Interviewer: The target is Nodulation protein W from Alteromonadaceae, possibly a single domain of it.

Target sequence: MKNNQTESLSTSPMVHVVDDDEAVLDAVGMLLDSIGQRNTCYKDAQVFLEAYNSADFDNHNGCIMLDMRMPVISGIECQHRLEQMGCSMPIIFVTGHGDVPTAVEAMKQGAIEFIQKPFREQQLIDAIQKALQINLKSQKRIEKVQETQAKLKLLTNREVQILEAVVSGKANKVIAIELHLSQRTVEIHRAHVMEKMGVKSLAELVKIVIDASPTE

Starting nanobody, numbered sequentially along the chain: QVQLVESGGGLVQAGGSLRLSCAASGRTSDIWANGWFRQAPGKEREIVGAISWLGIRTYYADSVRGRVTISRDYAQNTVYLQMNSLKPEDTAVYYCAAKTKVVLRIPPAEALYDYWGQGTQVTVSS

Designer: Every structure and outcome here is computed, and none comes from an experiment.

Interviewer: What do S52Q and R105M do to the starting nanobody?

Designer: Predicted binding is weaker. In CDR2, Ser52 rests against target Pro214, which the longer glutamine only grazes. In CDR3, Met105 gives up arginine's faint contact with the target's tail, Pro214 to Glu216. Binder Asp30 also loses its salt bridge to target Lys153. New contacts form elsewhere but apparently don't compensate. The start remains the reference.

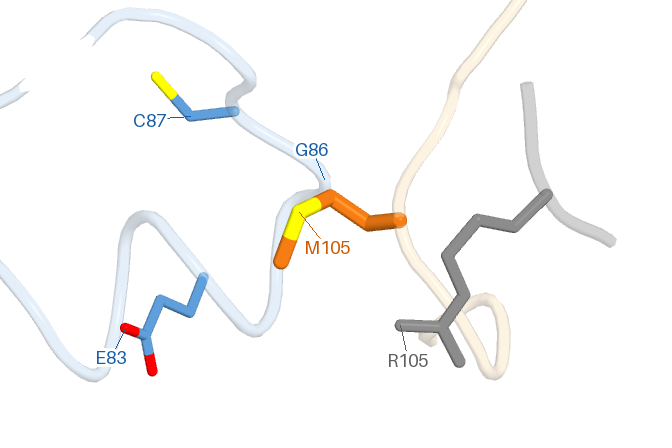
R105M, with the old binder overlaid on the new pose near target Glu83, Gly86 and Cys87, shows the old side chain in gray, the new in orange and the target in blue. The close-ups each come from a single predicted structure, whose polar contacts are dashed; the text follows the consensus of the predictions, so the two can differ.

Interviewer: And T58S with R105I?

Designer: Predicted affinity is essentially unchanged, so neither is kept. Old and new residues alike only skim the target's tail. Binder position 105 evidently can do without its positive charge.

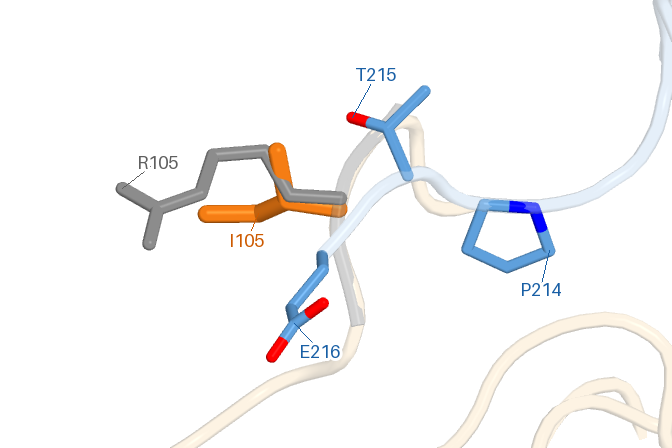
R105I is shown with target Pro214, Thr215 and Glu216.

Interviewer: How about Y59Q and V103A?

Designer: The variant ties with the reference in silico and is set aside. CDR2's Gln59 brushes target Thr215 and Glu216, while CDR3's Ala103 loses valine's marginal contact with target Pro214. A backbone hydrogen bond from binder Ile106 to target Thr215 also disappears, at no evident net cost.

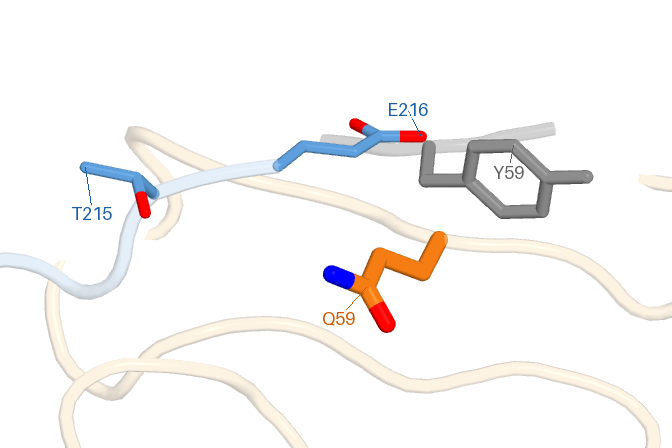
Y59Q is shown with target Thr215 and Glu216.

Interviewer: What happens with S29R and I56M?

Designer: Predicted binding holds level, and the reference stays. Arg29 in CDR1 reaches farther than serine, hydrogen bonding to target Asn157 and the backbone of Leu155. Met56 in CDR2 keeps isoleucine's nonpolar contacts with target Val167 and Ile210 but drops Ser213. Exposed hydrogen bonds compete with water, which may be why the new ones bring no net gain.

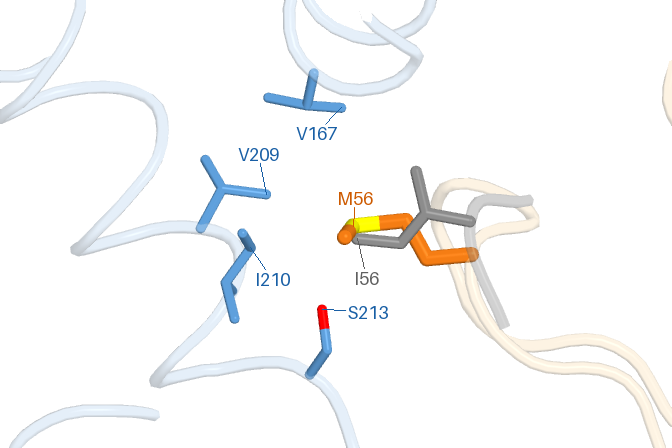
I56M is shown with target Val167, Val209, Ile210 and Ser213.

Interviewer: What about I56P, L104S and R105Q together?

Designer: Predicted affinity falls sharply, and the nanobody has no reliable placement on the target. In the reference, Ile56 covers target Val167 and Ile210, while CDR3's Leu104 lies against target Arg141 and Ile142. Losing both hydrophobic side chains is a plausible cause, though there are no new contacts to check that against.

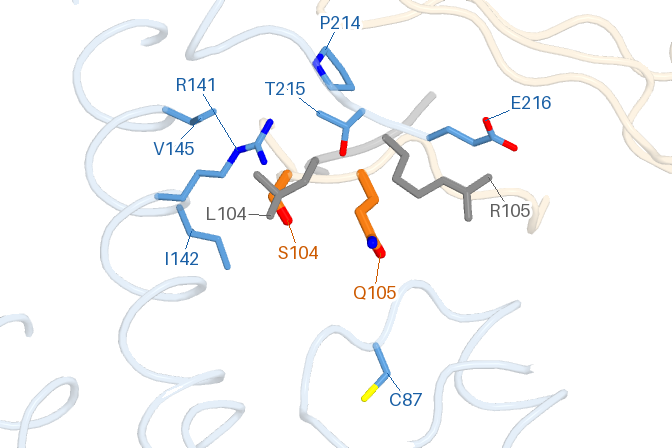
L104S and R105Q are shown near target Arg141, Ile142, Val145 and Pro214 to Glu216.

Interviewer: And R57K, L104H and R105H?

Designer: This variant underperforms badly in silico, again with no dependable binding position. Binder Arg57 and Arg105 have only glancing contacts to lose. That makes swapping Leu104 for a more polar ring the likeliest culprit, although it isn't isolated.

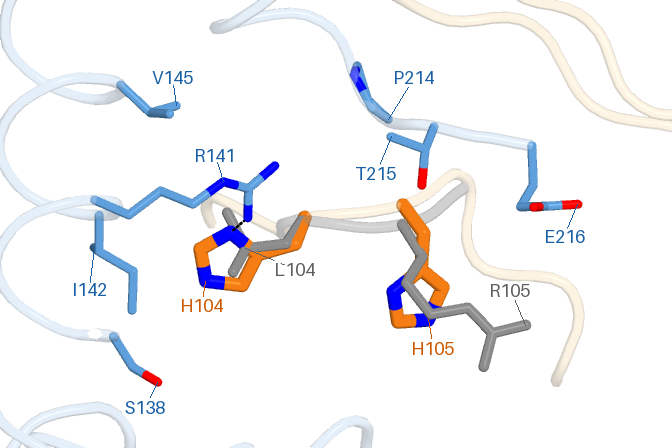
L104H and R105H are shown near target Arg141, Ile142, Val145 and Pro214 to Glu216.

Interviewer: How do R105K and A109P fare?

Designer: They are expected to enhance affinity greatly, and the variant becomes the reference. Lys105 stays peripheral, like arginine. Pro109 in CDR3 settles against target Gln84, where alanine has no lasting contact, and binder Trp32 trades target Val145 for Lys153. Proline restricts the backbone and may hold the loop in a suitable shape, but the credit belongs to the pair.

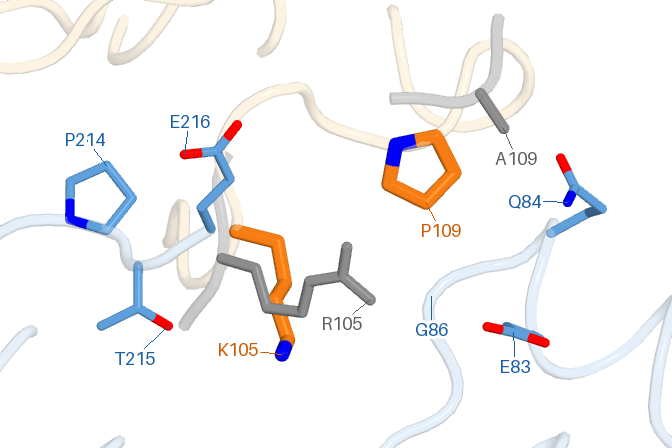
R105K and A109P are shown with target Glu83, Gln84, Gly86 and Pro214 to Glu216.

Interviewer: What comes of S29G, L104K and A111V?

Designer: Predicted binding is much weaker than the new reference's. Lys104 keeps the backbone pairing with target Thr215 but loses leucine's contact with Ile142, suggesting that a charged side chain suits this nonpolar spot poorly. Binder Gly29 gains a backbone hydrogen bond to target Lys153, and Val111, like alanine, hardly reaches target Gln84.

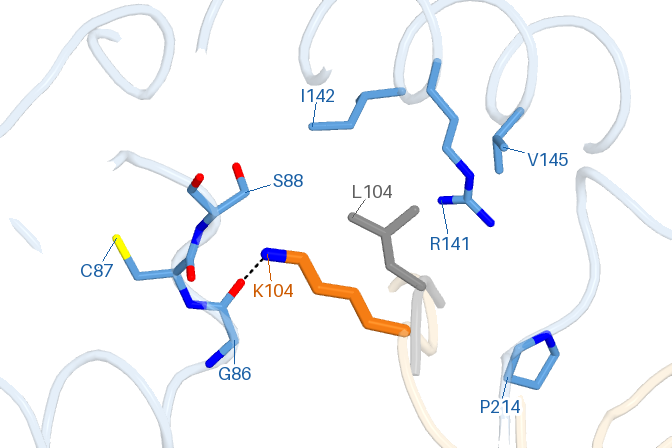
L104K is shown near target Arg141, Ile142, Val145 and Pro214.

Interviewer: What about W53I and I56R, both in CDR2?

Designer: Predicted affinity drops steeply. Binder Trp53 spans target Leu152 and Val160, whereas isoleucine holds on to neither. Arg56 forms a salt bridge with target Glu164 but abandons Val167. I infer that the charge pair can't repay the lost hydrophobic contact.

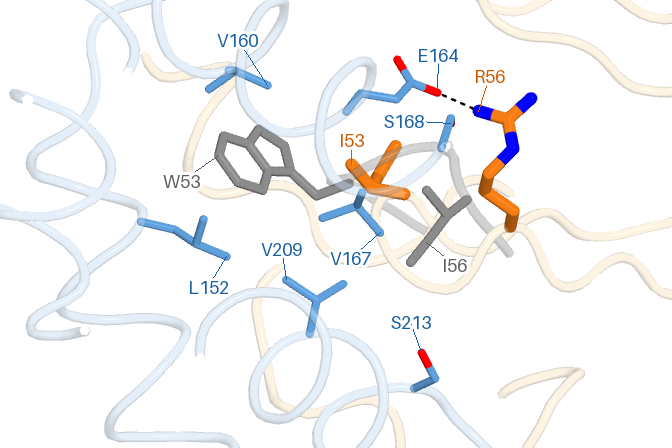
W53I and I56R are shown near target Leu152, Val160, Glu164 and Val167.

Interviewer: And L54A with G55R?

Designer: The pair is expected to reduce affinity substantially. Binder Leu54 nestles against target Leu163 and Glu164, and alanine is too short to do the same. Arg55 adds a salt bridge to Glu164, where glycine has no stable contact. Again a charge pair accompanies lost nonpolar contact, though replacing glycine could also strain CDR2.

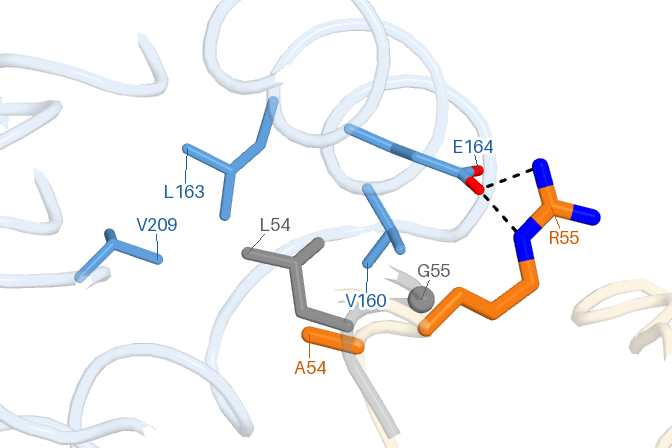
L54A and G55R are shown with target Val160, Leu163, Glu164 and Val209.

Interviewer: What is the result of K101S, L104Y and L112I in CDR3?

Designer: The variant underperforms in silico. Tyr104 retains target Ile142, adds Val145 and hydrogen bonds to Gln146. Ser101 loses lysine's light touch on target Gln149, and Ile112 keeps target Met85 but not Gly86. Binder Trp32 also leaves target Leu152. With gains alongside losses, the contacts don't clearly explain the decline.

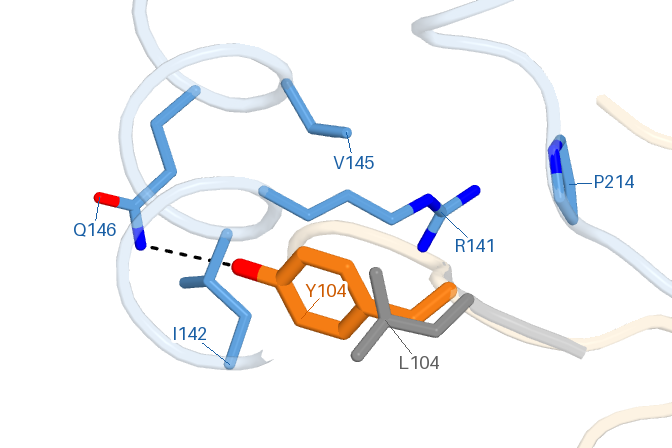
L104Y is shown near target Ile142, Val145 and Gln146.

Interviewer: How about W32L, W53K and R57S?

Designer: Predicted affinity rises, making this the reference. Leu32 in CDR1 keeps target Gln149 and Lys153 but releases Leu152. Lys53 gives up target Val160 yet still meets Leu152, probably through its long carbon chain, which Ile53 lacks. Ser57 preserves arginine's hydrogen bond to the backbone of target Pro214.

Elsewhere, binder Leu54 gains target Leu152, and framework Tyr74 gains target Asn157 and Gln161. Removing two bulky rings may let these neighbors sit closer, but no substitution can be credited alone.

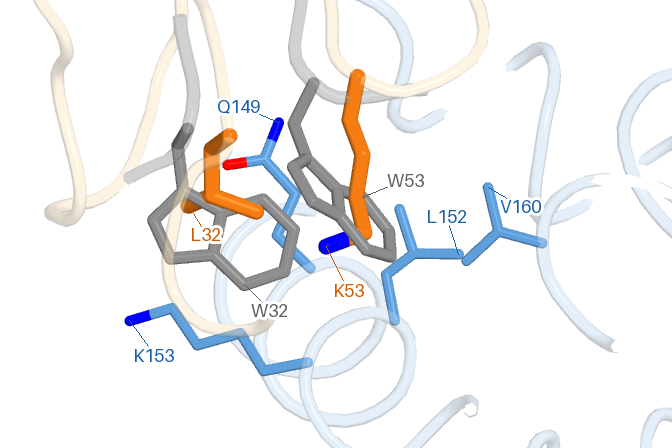
W32L and W53K are shown with target Gln149, Leu152, Lys153 and Val160.

Interviewer: And Y59F with I106L?

Designer: Predicted binding is about the same, so the reference stands. Phe59 skims target Glu216 just as tyrosine does. Leu106 in CDR3 loses side-chain contact with target Thr215 and Glu216 but keeps Pro214 and the backbone bond to Thr215, which may be enough.

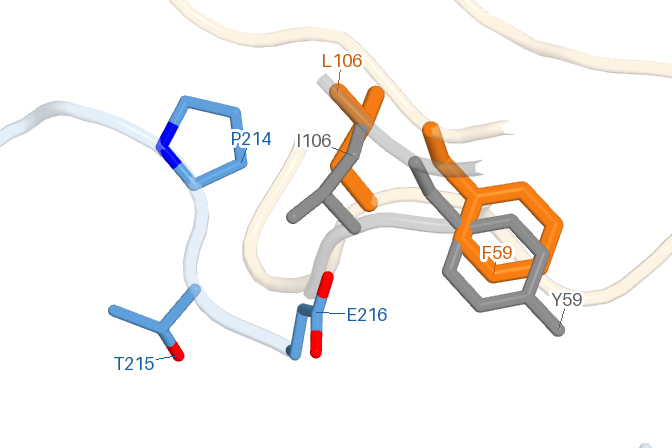
I106L and Y59F are shown with target Pro214, Thr215 and Glu216.

Interviewer: What do L32F and P109T do?

Designer: Predicted affinity falls a long way. Phe32 adds target Leu152 to leucine's contacts, while binder Lys53 and Leu54 both lose it, so the ring may crowd them out. Thr109 still meets target Gln84 but lacks proline's rigidity. Either could be responsible.

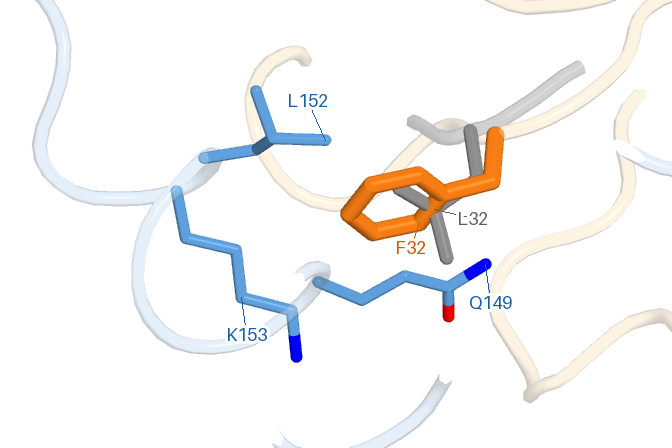
L32F is shown with target Gln149, Leu152 and Lys153.

Interviewer: Which design is best overall?

Designer: The one carrying W32L, W53K, R57S, R105K and A109P. It far outperforms the start in silico, with a confidently modelled interface.

Its sequence: QVQLVESGGGLVQAGGSLRLSCAASGRTSDILANGWFRQAPGKEREIVGAISKLGISTYYADSVRGRVTISRDYAQNTVYLQMNSLKPEDTAVYYCAAKTKVVLKIPPPEALYDYWGQGTQVTVSS

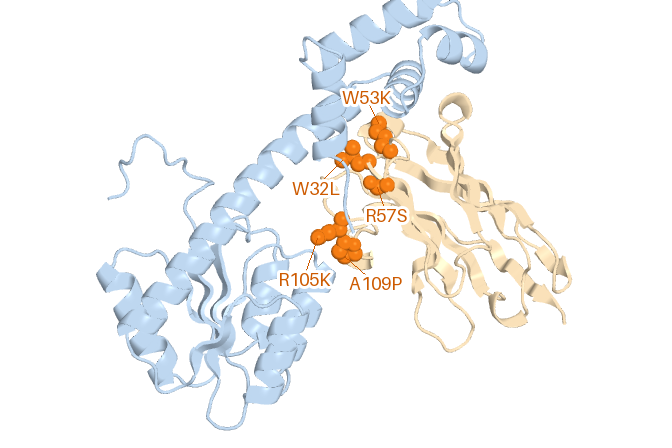
The final complex shows the target in pale blue, the binder in pale orange and the substituted side chains as orange spheres.

Interviewer: So what does this target want from a binder?

Designer: The predictions favor nonpolar contact with its helices: binder Leu54 on target Leu152 and Leu163, Ile56 on Val167 and Ile210, Leu104 on Ile142 and Val145, and Tyr74 on Val160. Methionine also seems acceptable at 56. Around target Gln149, Leu152 and Lys153, they favor binder Leu32 and Lys53, together with Ser57, over the original tryptophans.

The target's tail is held by backbone hydrogen bonds from binder Leu104 and Ile106 to Thr215, with the small Ser52 and Ser57 beside target Pro214. Binder Pro109 and Leu112 meet target Gln84 and Met85, and proline is favored at 109, in company with Lys105.

The predictions argue against polar or charged residues at binder position 104, shortening Leu54, and trading hydrophobic contact for a salt bridge to target Glu164. Every variant combines substitutions, so these single-position preferences remain inferences.